Student: A methionine on one strand of the target lies in a greasy surface formed by a helix and a sheet. How does the binder meet it?

The target is the nascent polypeptide-associated complex protein from TACK group archaea: MRKISPREAKRLMQRMGLSMSSIEVKEVILKTSSKEIVIENPEVAVLEVQGQKIFQITGGKISEKTIEGKITIPEEDIQLVAQQANVSLEEARAALEQTKGDLAQAILLLSQR

The starting minibinder is: MKNMTLEEYKEEMREELKDYEEDKRERVIEIFEVAWQYLEENFAGSEMMQSLARTLARALIKAA

A model of the two together, with the target as the first chain:
Amino acid sequence: MRKISPREAKRLMQRMGLSMSSIEVKEVILKTSSKEIVIENPEVAVLEVQGQKIFQITGGKISEKTIEGKITIPEEDIQLVAQQANVSLEEARAALEQTKGDLAQAILLLSQR
Amino acid sequence: MKNMTLEEYKEEMREELKDYEEDKRERVIEIFEVAWQYLEENFAGSEMMQSLARTLARALIKAA
Repeated sequence: MRKISPREAKRLMQRMGLSMSSIEVKEVILKTSSKEIVIENPEVAVLEVQGQKIFQITGGKISEKTIEGKITIPEEDIQLVAQQANVSLEEARAALEQTKGDLAQAILLLSQR
Repeated sequence: MKNMTLEEYKEEMREELKDYEEDKRERVIEIFEVAWQYLEENFAGSEMMQSLARTLARALIKAA
């Protein structure tokens, strides 16, 4: 197959809707249902082929953050812990949040004070 | 991943497109050749050239 000139290459690229470039990116954040994956200072290229964009991410420093959902703690559990450990409702709520809804551990935590 | 030459990419693409009509297969490969010349002019020496070439080859095969 014959080699085409650089000018012909550019013209064909434009007609095919084909583009390739790099972009300056400080971070990429991939948000999943359970965590965020953070990529700091990666190399990022954008490739467009027939109207489809493809982002290629290479390198960078990868770290993860766990997405902590709010724990829904029943009011009756808060009242029970407060009564059993003889503490305020706010203290009982905090202990239940710290123990992720575990009543026995929350009471134990508060009793050890 | 290893660095590949233009001819190595073309051979891999021909194998992936072996069940296509010859005219269509060779046209897809010709498009890759055009893009390769662009990569050489604009991304020569870049770590990204091979990753872009590989991504482009896959995208062209999928679009075929």

Tutor: That is target M20, which meets Y38 and L39 of binder helix 2. Binder helix 3 lies against the sheet. Every structure and binding outcome here is a prediction from a modeled interface, rather than a measurement.

Student: What does F43W+A63K do to the binder?

Tutor: Computed binding goes up, so this becomes the parent sequence. In helix 2, phenylalanine meets target S21, while the broader tryptophan spans M20, S21 and S22. In helix 3, lysine rests against target Q50, which alanine only grazes. Either substitution could explain the gain.

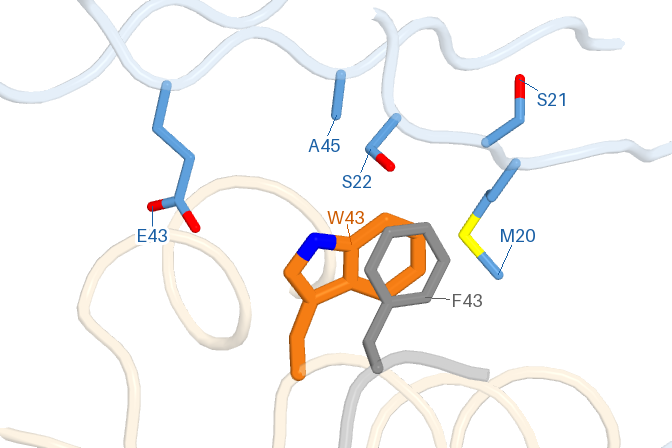
F43W beside target M20, S21 and S22, with the old side chain gray, the new one orange and target residues blue. Dashes in these pictures mark polar contacts in a single prediction; a bond that most other predictions lack is treated as absent in the text.

Student: And Q37R+Y38I?

Tutor: Predicted binding is weaker. Both helix 2 positions lose hydrogen bonds to the target backbone, Q37 at I4 and Y38 at M20. Isoleucine still touches target M13 and M20, but has no hydroxyl to offer.

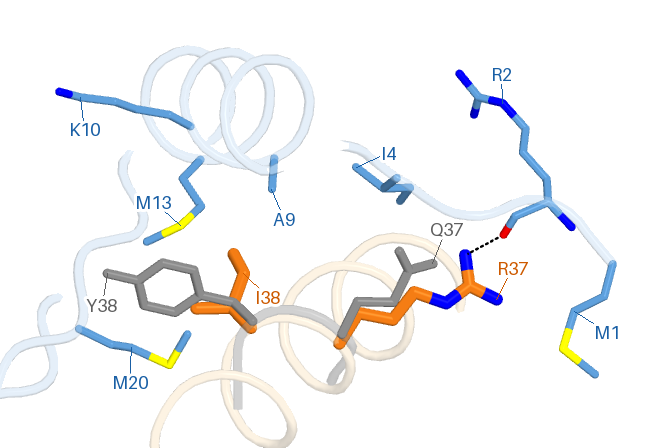
Q37R+Y38I near target I4, M13 and M20.

Student: What about Y38M+W43H?

Tutor: Computed binding drops sharply, and the variant has no reliable placement. Both large aromatic side chains against target M20 are replaced, which probably leaves it poorly covered.

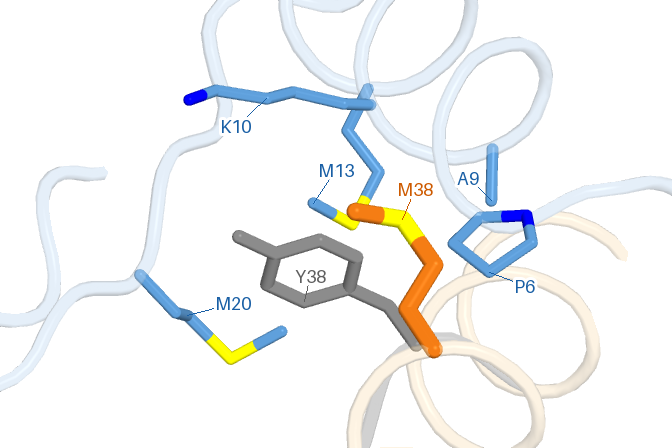
Y38M overlaid on the parent's pose, near target M13 and M20.

Student: How does A35L+Y38M fare?

Tutor: Predicted binding is far weaker, again with an uncertain pose. Binder A35 lightly touches target M13, L18 and M20, so leucine may crowd them, though losing the tyrosine could be enough.

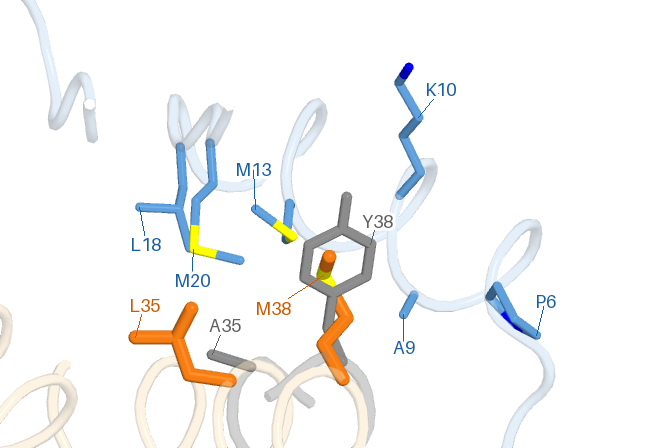
A35L+Y38M near target M13, L18 and M20.

Student: What happens with I31V+L56R?

Tutor: Computed binding goes down steeply, with no dependable docking. In the parent sequence, I31 meets target M16, and L56 in helix 3 meets target L18 and L47. A charge among those leucines is plausibly costly, and the shorter valine may contribute.

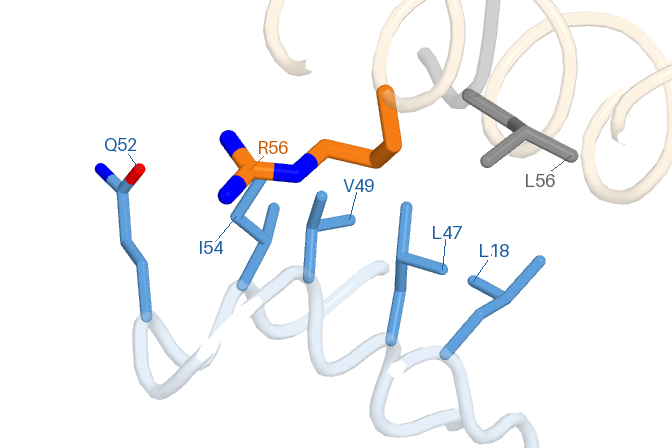
L56R overlaid on the parent's pose, near target L18 and L47.

Student: And V34M+T55G?

Tutor: Predicted binding is about the same, so the parent sequence stays. Methionine extends position 34 from target L12 to M1 and M16. Glycine gives up threonine's hydrogen bond to target Q56 and most of its packing on the sheet. A gain and a loss may cancel.

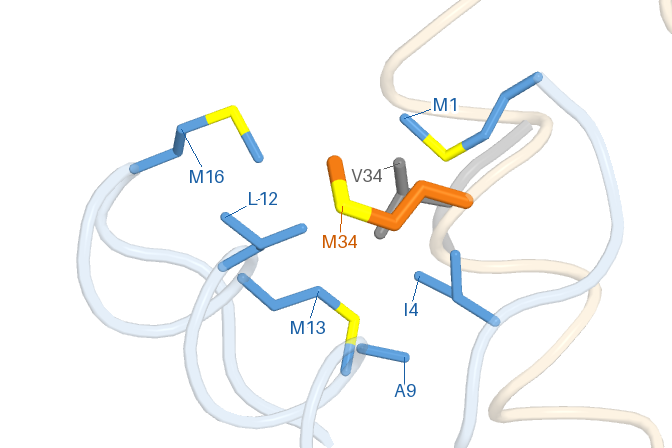
V34M among target M1, L12 and M16.

Student: What comes of Y38A+M48I?

Tutor: Computed binding falls a long way, and the placement is unclear. Alanine removes the ring lying on target M13 and M20. Branched isoleucine may also lack methionine's reach from helix 3 across target E43, V44, A45, Q56 and T58.

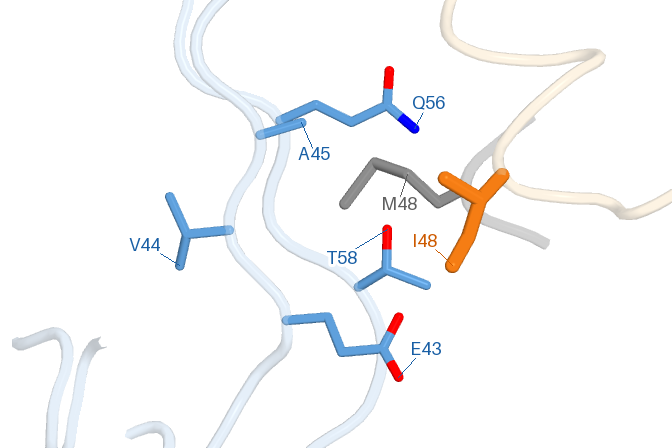
M48I near target E43, V44, A45, Q56 and T58.

Student: How about S51D+L56Y?

Tutor: Predicted binding is much weaker, without a trustworthy pose. Aspartate puts a charge where serine hydrogen-bonds to target Q56, and tyrosine may be too bulky beside target L47. Their effects cannot be separated.

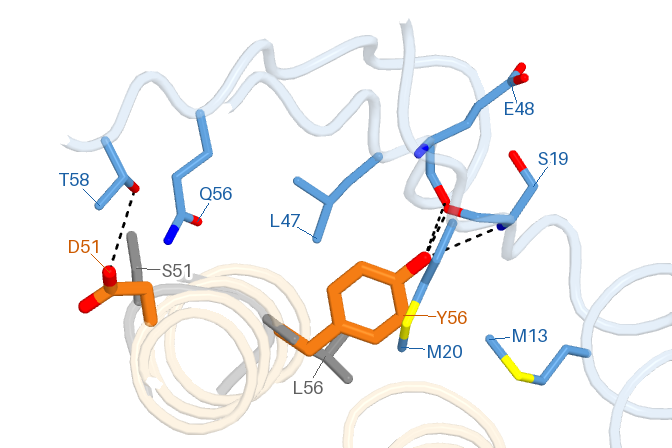
S51D+L56Y near target M20, L47 and Q56.

Student: What does E16R+S51A give?

Tutor: Stronger predicted binding, and both substitutions carry forward. Alanine, a good helix former, trades the hydrogen bond to target Q56 for packing. Position 16 in binder helix 1 makes no lasting target contact before or after, so contacts cannot explain its part. Elsewhere, binder E33 and Q37 gain contacts with the target's N-terminus.

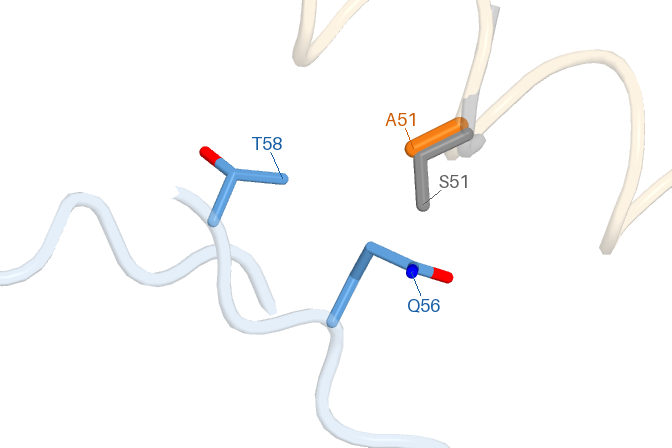
S51A beside target Q56 and T58.

Student: And Y38R+L52P?

Tutor: Computed binding goes far down, leaving the pose unresolved. Arginine replaces a ring nestled against target A9, K10, M13 and M20. Proline replaces a leucine lying on target A45 and Q56, and probably distorts helix 3.

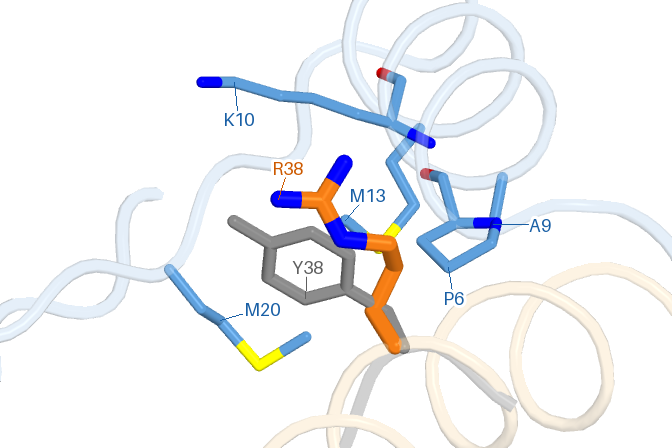
Y38R overlaid on the parent's pose, near target A9, K10, M13 and M20.

Student: What about A35W+Y38W?

Tutor: Predicted binding weakens greatly, with no convincing arrangement. Both original residues face target M13 and M20, and two tryptophans a helical turn apart may overfill that space.

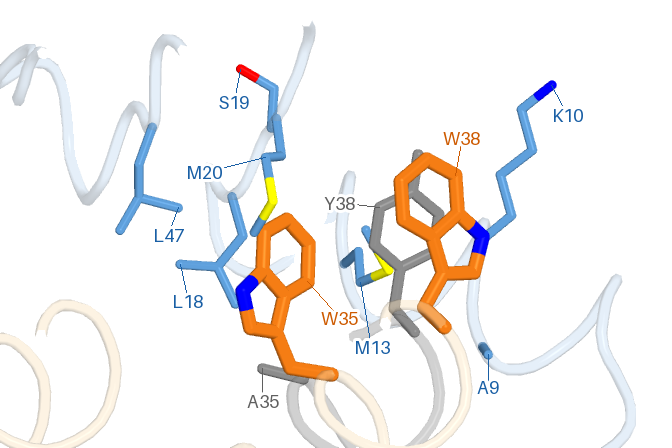
A35W+Y38W near target M13, L18 and M20.

Student: How does I31A+V34I do?

Tutor: Computed binding goes up, giving a new parent sequence. Alanine keeps the contact with target M16. Valine at 34 touches target A9 and L12, while isoleucine also reaches M1, I4 and M16. The pair may fit this nonpolar patch better, although binder L56 loses target L18.

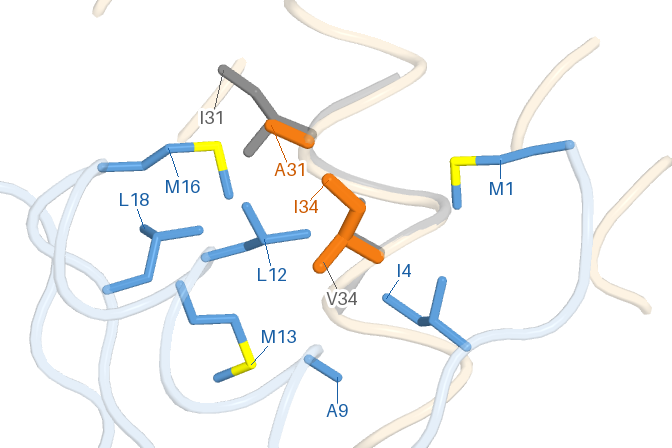
I31A+V34I among target M1, I4, A9, L12 and M16.

Student: And Q37D+Y38V?

Tutor: Predicted binding is far weaker. Glutamine hydrogen-bonds to the backbone of target R2 and I4, whereas aspartate only brushes I4. Valine keeps target M13 and M20 but loses K10. Both replacements may be too short, and charged aspartate has no side-chain donor.

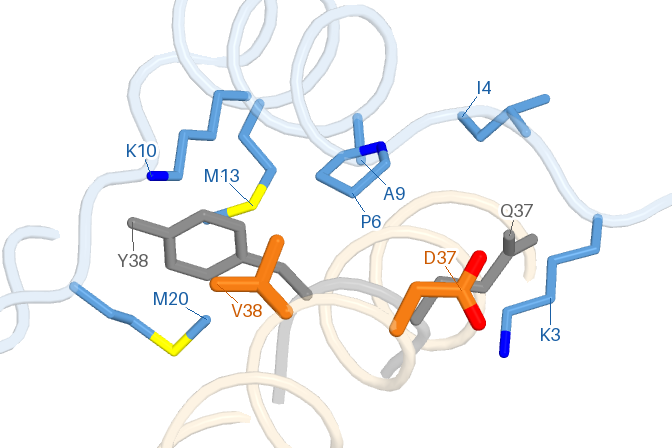
Q37D+Y38V near target I4, K10, M13 and M20.

Student: What happens with E47K+M48V?

Tutor: Computed binding goes down. Valine keeps target E43 and T58 but loses V44, A45 and Q56, and binder A51 also parts from Q56. Binder position 47 has no steady contact in either form, so lost packing is the likelier cause, though the charge reversal could matter.

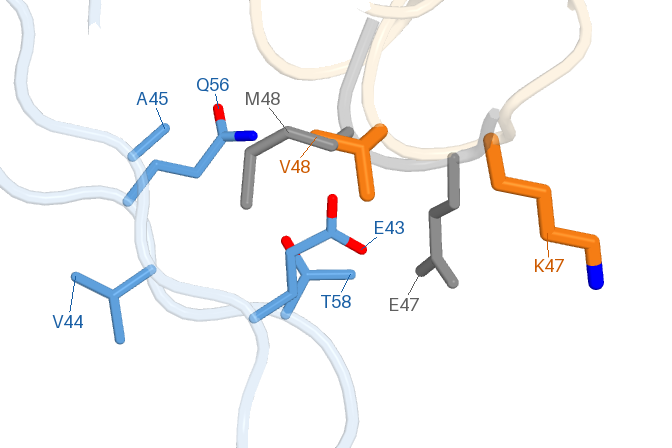
E47K+M48V near target E43, A45, Q56 and T58.

Student: How about Y38Q+E41K?

Tutor: Predicted binding weakens. Glutamine holds target M20 but lets go of K10 and M13, and lysine only skims target P6, where glutamate packs. Binder W43 gains target A45, apparently too little to compensate.

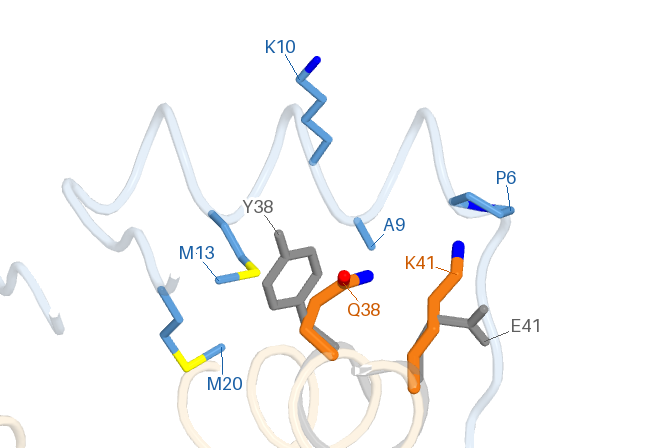
Y38Q+E41K near target P6, K10, M13 and M20.

Student: And Q37R+E47A?

Tutor: Computed binding declines. Arginine lies along target I4, P6 and A9 and keeps the backbone bond to I4, but loses the one to R2. Binder E33 also leaves target M1, while position 47 remains without a stable partner. The extra packing seems a poor trade for that hold on the N-terminus.

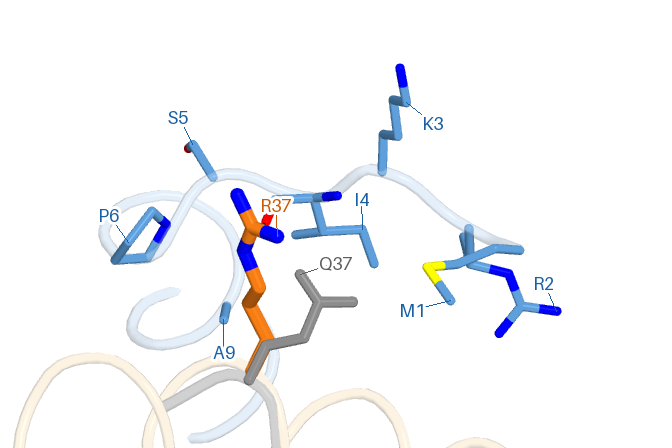
Q37R beside target R2, I4, P6 and A9.

Student: What does L39M+A59V do?

Tutor: Predicted binding is stronger, and both substitutions are kept. Position 39 still meets target M20, and position 59 target V49, so a snugger fit is only an inference. Elsewhere, binder E33 gains a hydrogen bond to the backbone of target M1, binder Y38 reaches target A9, and binder E47 meets target T58.

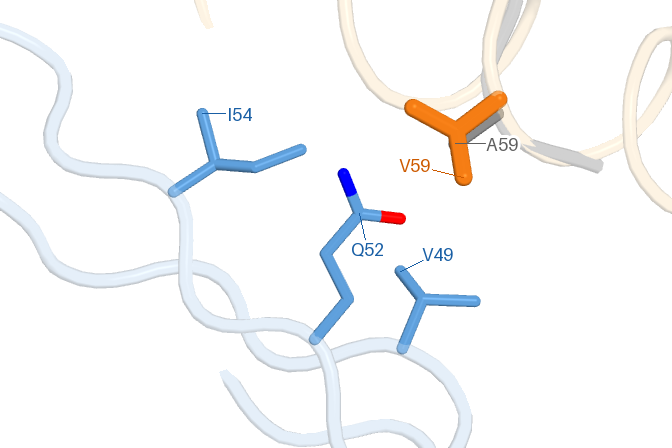
A59V near target V49, Q52 and I54.

Student: Which design comes out best?

Tutor: The one carrying E16R+I31A+V34I+L39M+F43W+S51A+A59V+A63K, with a confidently modeled interface and far stronger predicted binding than the start: MKNMTLEEYKEEMRERLKDYEEDKRERVIEAFEIAWQYMEENWAGSEMMQALARTLARVLIKKA

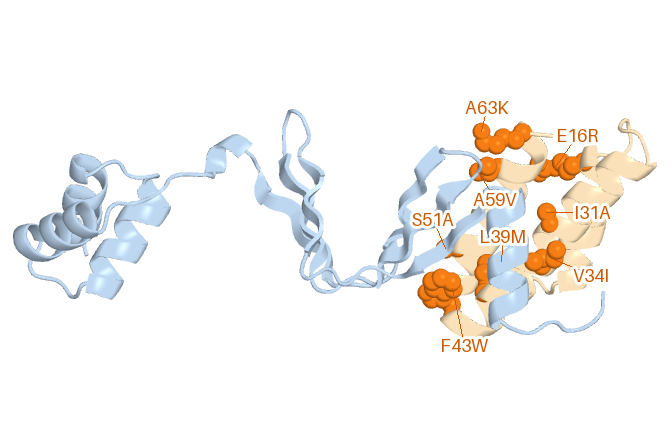
The final complex, with the target pale blue, the binder pale orange and side chains changed from the start as orange spheres.

Student: So what does this target want from a binder?

Tutor: The predictions favor well-fitted nonpolar side chains over its methionines, with hydrogen bonds at the edges. On binder helix 2, that means Y38, M39 and W43 around target M20, and I34 paired with a small A31 near target L12 and M16. They also favor glutamine at 37 to grip the target's N-terminal backbone. Every variant replacing Y38 has weaker predicted binding, though each carries a second substitution.

On helix 3, they favor a long, flexible M48 across the sheet, leucines at 52 and 56, and A51, V59 and K63 in the combinations seen. They argue against bulk at 35, short branched residues at 48, aspartate at 51, proline at 52, and a charge or large ring at 56, although each of these cautions also rests on paired substitutions.